# Binder variants against a nuclear transport factor 2 family protein

The target is a nuclear transport factor 2 family protein from Actinomycetes.

Target sequence: MSPTRRGRGRLPRVEGIFASDIQVFRFFADGTVLDVLVKPAPGPDQAAAIEGWLRPGTAQRGVHRSTYAVSGGRLSFTTRSHVNEARITVQGVWRGGQLVLDLTGGGRVEKARRFQRIDVGRSLR

Starting binder, the first baseline: SEKEELLKSGNKFEVLYVNKKGEIEETYSDVKASDFEPIKKRLEKKDKRERAEVVYITIFKKV

The predicted pose of the binder on its target:
Amino acid sequence: MSPTRRGRGRLPRVEGIFASDIQVFRFFADGTVLDVLVKPAPGPDQAAAIEGWLRPGTAQRGVHRSTYAVSGGRLSFTTRSHVNEARITVQGVWRGGQLVLDLTGGGRVEKARRFQRIDVGRSLR
Amino acid sequence: SEKEELLKSGNKFEVLYVNKKGEIEETYSDVKASDFEPIKKRLEKKDKRERAEVVYITIFKKV
Repeated sequence: MSPTRRGRGRLPRVEGIFASDIQVFRFFADGTVLDVLVKPAPGPDQAAAIEGWLRPGTAQRGVHRSTYAVSGGRLSFTTRSHVNEARITVQGVWRGGQLVLDLTGGGRVEKARRFQRIDVGRSLR
Repeated sequence: SEKEELLKSGNKFEVLYVNKKGEIEETYSDVKASDFEPIKKRLEKKDKRERAEVVYITIFKKV
């Protein structure tokens, strides 16, 4: 276990559904993260369908499953490229309702990519 | 972007029409990227009450 910074305040709330363009990450309280591409790019209106469909126990092609860690207010996990299955390292921070993430691997470096939380909408009845 | 690479590579996709309960209502196999918009338009015409439904795209490498 790498050292964790002492004296940190509240841990960020990680559980939820986050989207950047067509890429969706869903984080679960047990440390599971799911990674899928969804077209068209989803917003809050699609969160209920994604919540119902994108689950850890459901085998789905095109969904990558891994585990995430939060240490010192920073989020980290690995996933796989949807293009070539190359290992992708994801690291970043929570800022309000957004994740600001660096994705590295598969011949690509994407920095400060913003993922919007989409599951904060009200239940619709 | 990864989306642009997938769309340029000649890949085939599987598209799932998922309702607000998370249930798969329709599946389209061997979909080319050029087929996405026609499929979306067809689904919107079939049920305008459900036109906000998520269209899931399963991305595969070339088979």

All structures and outcomes here are computed predictions rather than measurements.

## A52G

Q: Binder loop residue Ala52 has no stable target contact. True or false: with A52G, predicted binding falls below the baseline's.

A: False; it is predicted to bind about as well. Glycine makes no stable contact either, so the methyl group seems dispensable. The baseline stays.

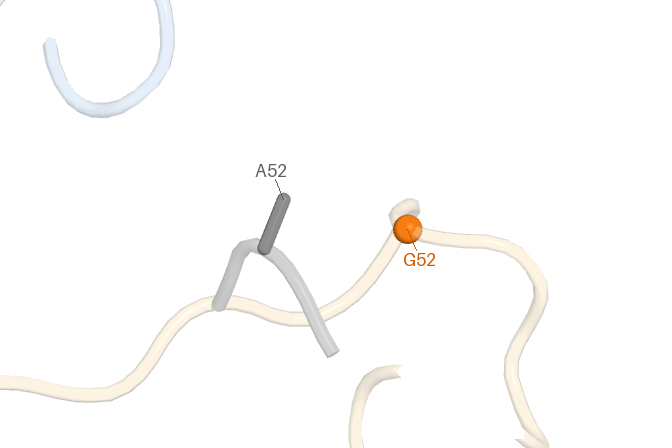
A52G, with the old side chain gray and the new residue orange; target residues, blue elsewhere, are too distant to appear. The close-ups each come from a single predicted structure, whose polar contacts are dashed; the discussion ignores those that don't recur across predictions.

## L6Q/N19F/V54L/I57L

Q: Binder Leu6 rests against target His82 and Val83, while Asn19, Val54 and Ile57 graze target Ala49, Gln46 and Lys39, respectively. Is L6Q/N19F/V54L/I57L expected to enhance or reduce affinity?

A: It is expected to reduce it greatly and is dropped. No reliable pose emerges. Making position 6 polar may spoil hydrophobic packing, but no change is isolated.

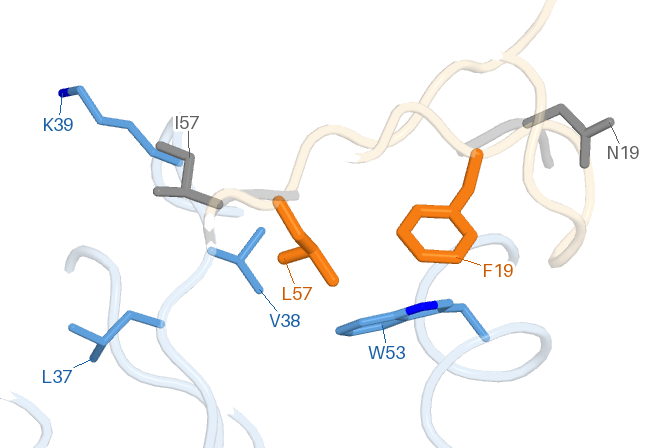
I57L and N19F overlaid on the earlier pose, with target Leu37, Val38, Lys39 and Trp53.

## V54I/Y56L/T58P

Q: In binder strand 3, Val54 skims target Gln46, Tyr56 skims target Lys39, and Thr58 has no consistent partner. Is V54I/Y56L/T58P predicted to bind more strongly than the baseline?

A: No, it is modelled as weaker and set aside. Its placement is uncertain. Proline lacks a backbone amide hydrogen and may disrupt the strand.

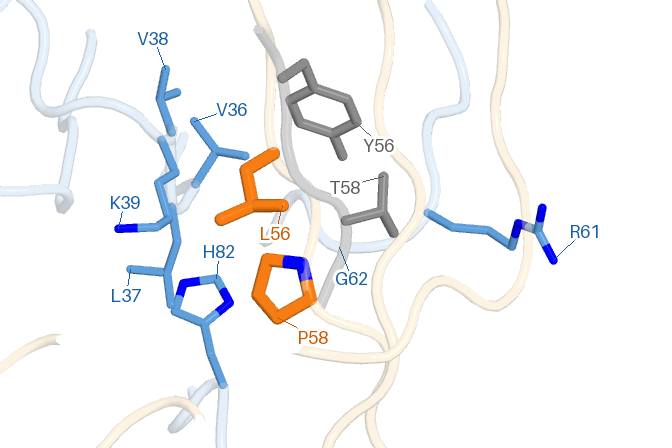
T58P and Y56L overlaid on the earlier pose, with target Leu37, Lys39, Arg61 and His82.

## L6F/L16F/N19Y/I24V

Q: Binder Leu6 contacts target His82 and Val83, and Leu16 target Trp53. In the binder's loops, Asn19 brushes target Ala49, and Ile24 target Trp53 and Gln60. Assume L6F/L16F/N19Y/I24V is introduced. Is binding predicted to drop?

A: Yes, it is predicted to drop, so the baseline stays. The added rings might crowd the interface, but there is no dependable pose to confirm this.

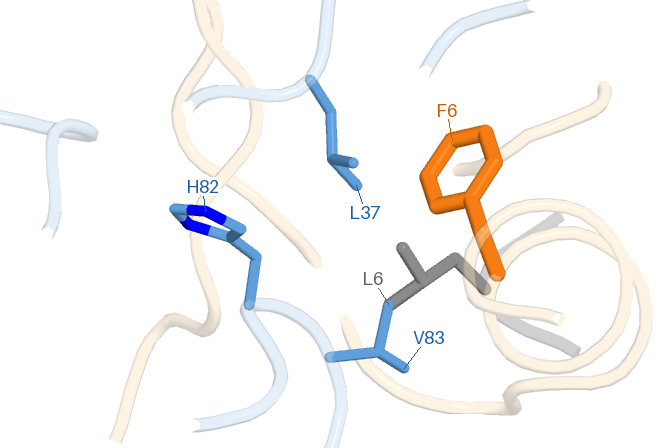
L6F with target Leu37, His82 and Val83.

## F36W/A52H/K61E

Q: Phe36 in binder helix 2 lies against target Lys39; binder loop residues Ala52 and Lys61 lack stable contacts. Is predicted binding gained or reduced with F36W/A52H/K61E?

A: Reduced, and the variant is dropped. Trp36 keeps the contact, His52 finds none, and Glu61 forms a salt bridge with target Arg61. These contacts do not explain the decline.

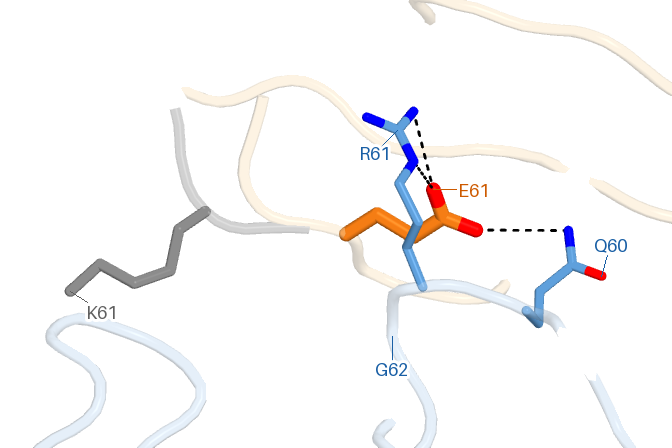
K61E with target Gln60, Arg61 and Gly62.

## E2K/V18R/K20R/G22A

Q: Binder Glu2 hydrogen-bonds to target Ser81 and His82 and pairs with target Arg108. Binder Val18 meets target Trp53, while Lys20 and Gly22 graze the target helix around Ala49. Does E2K/V18R/K20R/G22A leave predicted binding better or worse than the baseline's?

A: Far worse, so it is discarded. No reliable pose emerges. Lys2 may repel target Arg108, and Arg18 may disturb hydrophobic packing.

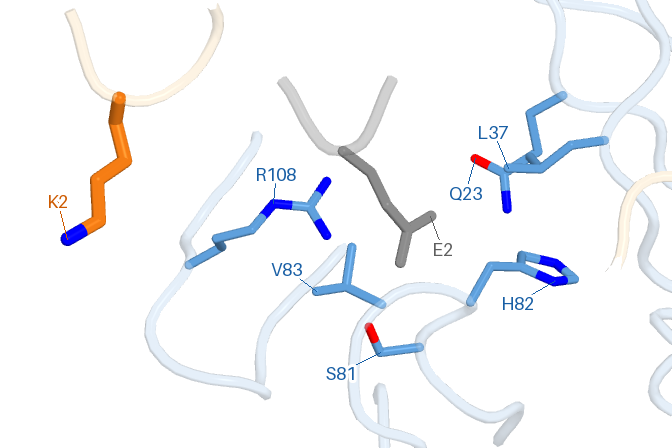
E2K overlaid on the earlier pose, with target Ser81, His82, Val83 and Arg108.

## E2I/K3F/E53I

Q: In binder helix 1, Glu2 and Lys3 form salt bridges with target Arg108 and Asp21, respectively. Glu53, in strand 3, has no steady partner. True or false: E2I/K3F/E53I is predicted to bind less well than the baseline.

A: False; it is predicted to bind far better and becomes the baseline. The pose shifts. Ile2 settles against target Ile22, Gln23 and Leu37, Phe3 against target Ile22 and Lys39, and Ile53 against target Val38, Gln46, Ala49 and Ile50. Binder Phe36 leaves target Lys39. These largely nonpolar patches probably suit hydrophobic side chains better than charges, though individual contributions are unknown.

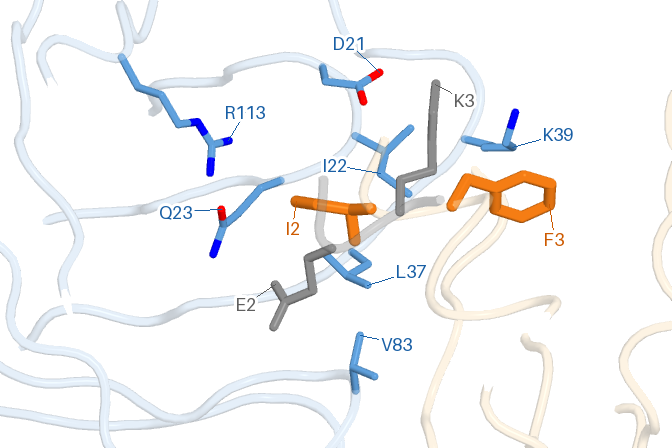
E2I and K3F with target Asp21, Ile22, Gln23, Leu37 and Lys39.

## D47A/R49K/R51K/Y56I

Q: Asp47 and Arg49 in binder helix 2 lack stable contacts, and loop residue Arg51 skims target Asp45, Gln46 and Ala49. Binder Tyr56 leans on target Lys39 and shares a backbone hydrogen bond with target Leu37. Is D47A/R49K/R51K/Y56I expected to enhance or reduce affinity?

A: It is expected to enhance it and becomes the baseline. Ile56 keeps the backbone bond, Lys51 lies against target Asp45, Ala47 grazes target Pro40 and Gln46, and binder Glu44 now packs against target Lys39. A closer fit around helix 2 may be the shared benefit.

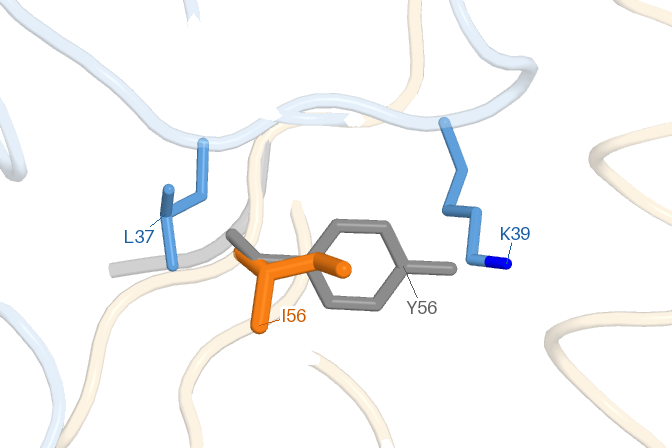
Y56I with target Leu37 and Lys39.

## I2F

Q: Binder Ile2 nestles against target Ile22, Gln23 and Leu37. Is the I2F variant predicted to be a stronger binder than the baseline?

A: No, it is modelled as weaker, so Ile2 stays. Phe2 trades target Gln23 for Val83, with which binder Glu5 loses contact. Both side chains are hydrophobic, so shape probably matters here.

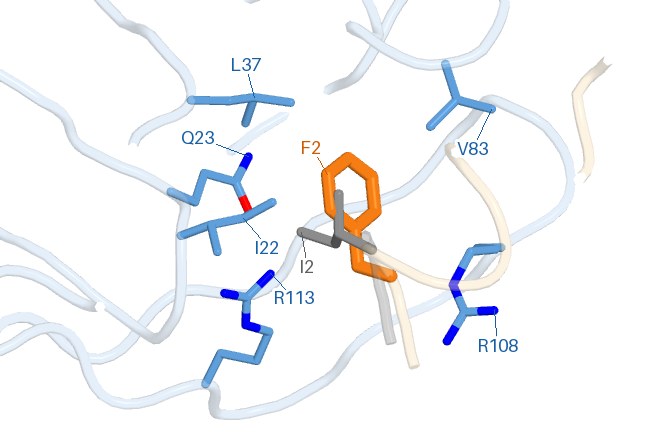
I2F with target Ile22, Gln23, Leu37 and Val83.

## S1N/E14Q/E44N/A52L

Q: Binder Glu14 (strand 1) and Glu44 (helix 2) form salt bridges with target Arg61 and Lys39, respectively. Binder Ser1 and Ala52 make only glancing contacts. Assume S1N/E14Q/E44N/A52L is introduced. Is binding predicted to drop?

A: Yes, a drop is predicted, and the baseline stands. Both salt bridges vanish, and all the new residues touch the target only lightly. Lost charge pairing is a plausible cause, although it is not isolated.

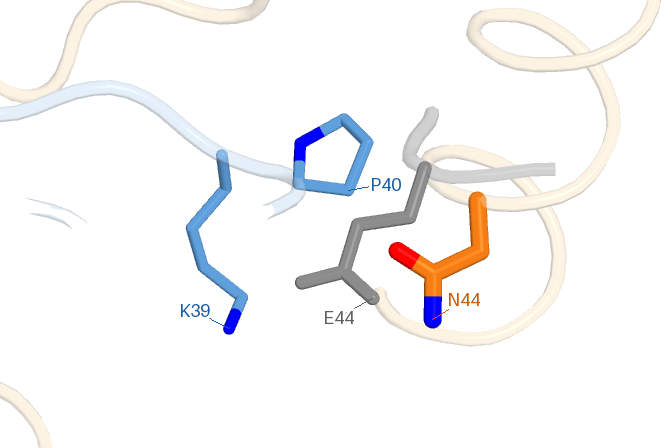
E44N with target Lys39 and Pro40.

## K51Y

Q: Binder loop residue Lys51 rests on target Asp45. Is predicted binding gained or reduced with K51Y?

A: Reduced, so Lys51 stays. Tyrosine keeps the same partner, leaving the result unexplained by contacts. A rigid aromatic ring may fit poorly beside this acidic residue.

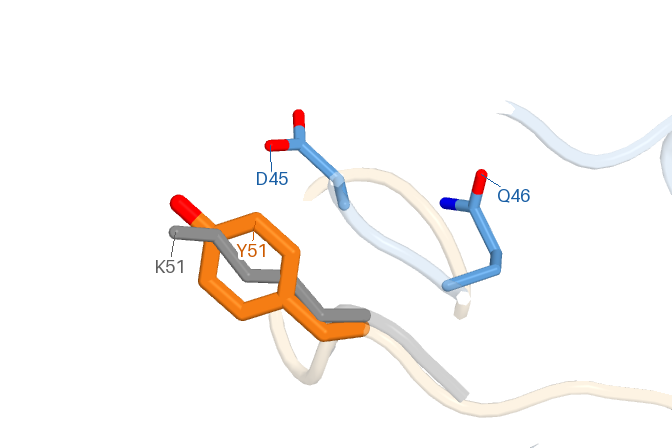
K51Y with target Asp45 and Gln46.

## L6I

Q: Leu6 in binder helix 1 contacts target Leu37 and Val83. Does L6I leave predicted binding better or worse than the baseline's?

A: Neither; the predictions are about equal, and Leu6 stays. Ile6 keeps target Val83 but loses Leu37, suggesting that a similarly sized aliphatic side chain suffices.

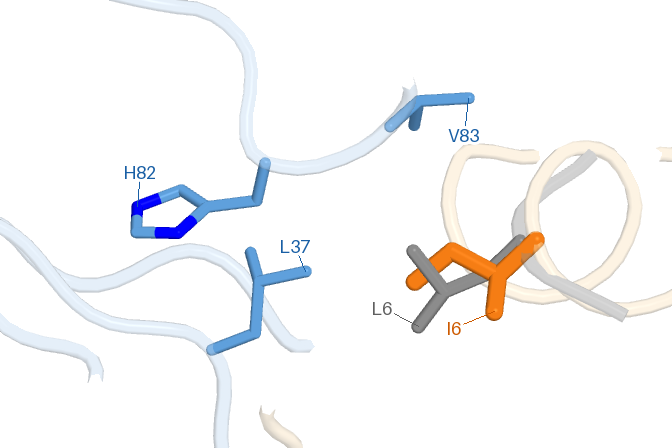
L6I with target Leu37, His82 and Val83.

## A47I/I57T/F60L

Q: Binder Ala47 grazes target Pro40 and Gln46, Ile57 covers target Arg61 and Gly62, and Phe60 lies along target Val83, Asn84 and Glu85. True or false: A47I/I57T/F60L is predicted to bind less well than the baseline.

A: True, and it is dropped. Ile47 reaches target Pro40, but Thr57 only skims target Gly62, and Leu60 retains just target Glu85. Binder Glu44 also loses its salt bridge. Extra bulk at 47 or thinner packing at 57 could be responsible.

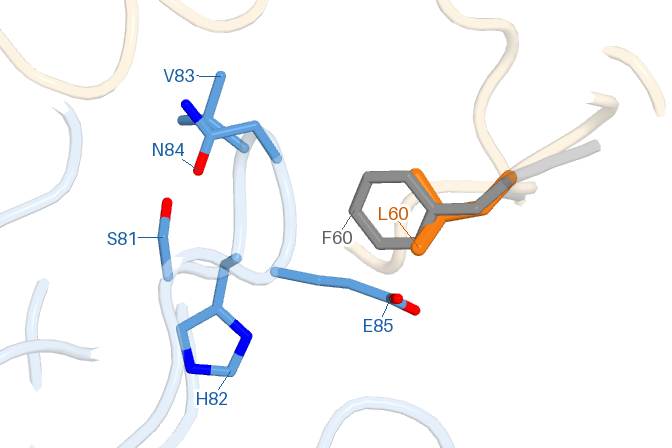
F60L with target His82, Val83, Asn84 and Glu85.

## K40V

Q: Lys40 in binder helix 2 sits close to target Lys39. Is K40V expected to enhance or reduce affinity?

A: It is expected to enhance it and becomes the baseline. Val40 packs against target Lys39, probably replacing repulsion between positive charges with nonpolar contact. Other contacts shift too: binder Ile2 and Asn11 gain hydrogen bonds to target Asp21 and Val83, while binder Leu16 moves from target Trp53 to Gln60.

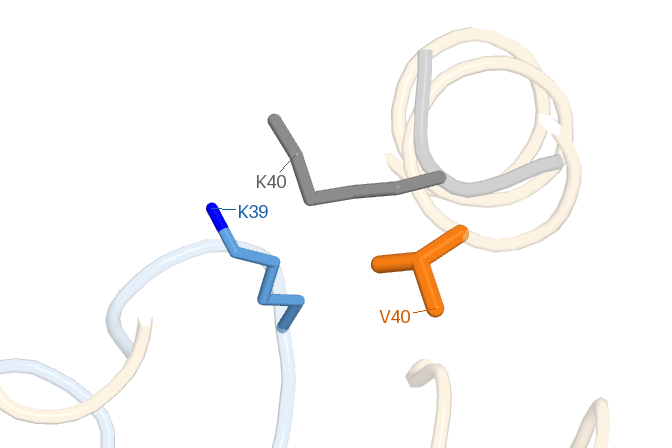
K40V with target Lys39.

## I2V/A47M/F60L

Q: Binder Ile2 contacts target Asp21, Ile22 and Leu37, Ala47 brushes target Pro40, and Phe60 spans target His82 through Glu85. Is I2V/A47M/F60L predicted to bind more strongly than the baseline?

A: No, it is modelled as weaker and set aside. Val2 loses the backbone hydrogen bond to target Asp21, Met47 presses on target Pro40, and Leu60 keeps only target Glu85. Binder Glu44 again loses packing as position 47 grows, which hints at crowding without proving it.

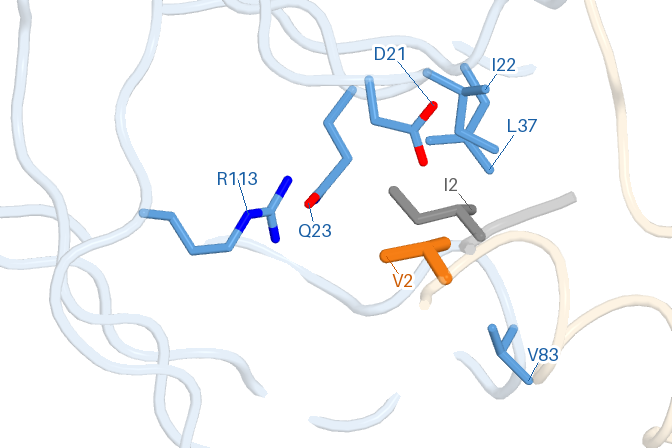
I2V with target Asp21, Ile22, Gln23 and Leu37.

## E5L

Q: Glu5 in binder helix 1 forms a salt bridge with target Arg108. Assume E5L is introduced. Is binding predicted to drop?

A: No, it is predicted to stay about level, and Glu5 remains. Leu5 lies against target Val83 and Arg108, and this packing may offset the lost charge pair.

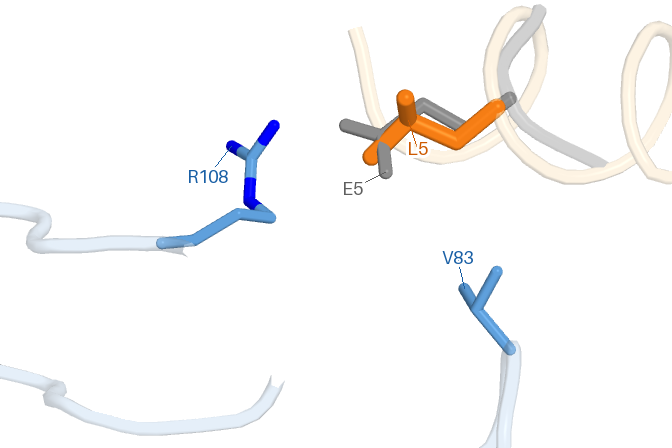
E5L with target Val83 and Arg108.

## A52G

Q: Binder Ala52 now lightly touches target Lys39, Pro40, Gln46 and Ala49. Is predicted binding gained or reduced with A52G on this baseline?

A: Neither; it is essentially unchanged, and Ala52 stays. Glycine still grazes target Pro40, Gln46 and Ala49, so the methyl group again appears to add little.

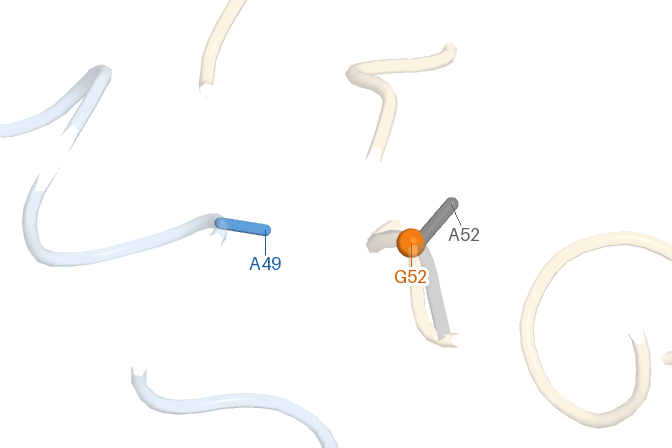
A52G with target Ala49.

## A33S/K51G/F60P

Q: Ala33 in binder helix 2 has no stable contact. In the binder's loops, Lys51 meets target Asp45, and Phe60 covers target His82 through Glu85. Does A33S/K51G/F60P leave predicted binding better or worse than the baseline's?

A: Neither; the predictions are about equal, and the baseline stays. Ser33 finds no partner, Gly51 skims target Asp45 and Ala49, and Pro60 keeps only target Glu85. Unless the changes compensate for one another, neither Lys51 nor Phe60 is essential, so the F60L variants may owe their decline to their other changes.

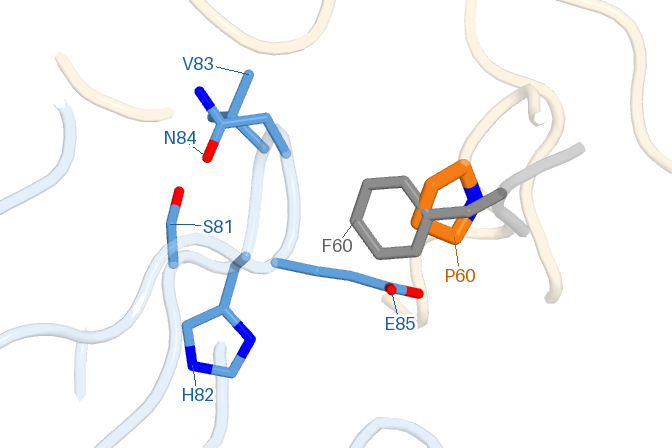
F60P with target His82, Val83, Asn84 and Glu85.

## What this target wants from a binder

The best design carries E2I/K3F/E53I, D47A/R49K/R51K/Y56I and K40V, and is predicted to bind far better than the start.

Final sequence: SIFEELLKSGNKFEVLYVNKKGEIEETYSDVKASDFEPIVKRLEKKAKKEKAIVVIITIFKKV

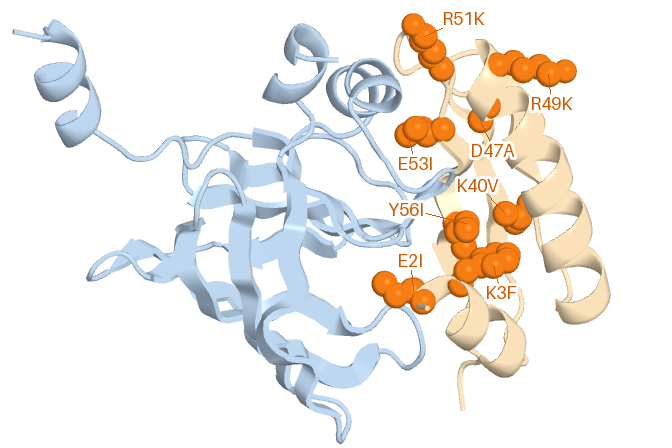
The final complex, with the target pale blue, the binder pale orange and side chains that differ from the start as orange spheres.

The predictions favor hydrophobic anchors in two parts of the binder. In helix 1, Ile2, Phe3 and Leu6 cover target Ile22, Leu37, Lys39 and Val83. Isoleucine outperforms phenylalanine at position 2, while leucine or isoleucine serves at 6. In strand 3, Ile53 sits against target Val38, Ala49 and Ile50, and Ile57 against target Arg61 and Gly62. Between them, binder Val54 and Ile56 pair with the target backbone at Lys39 and Leu37.

Around target Lys39, the predictions favor nonpolar valine at binder position 40, probably with an acidic residue at 44 and a small one at 47. Binder Glu14 opposite target Arg61, and Val18 against target Trp53, also seem worth keeping, although neither is tested alone.

Binder position 5 accepts glutamate or leucine, 51 and 52 tolerate glycine, and 60 appears to tolerate proline. The predictions disfavor lysine at 40 and tyrosine at 51. Less certainly, because the evidence comes from combined changes, they also disfavor charges at 2, 18 and 53, polar residues at 6 and 57, and proline within strand 3.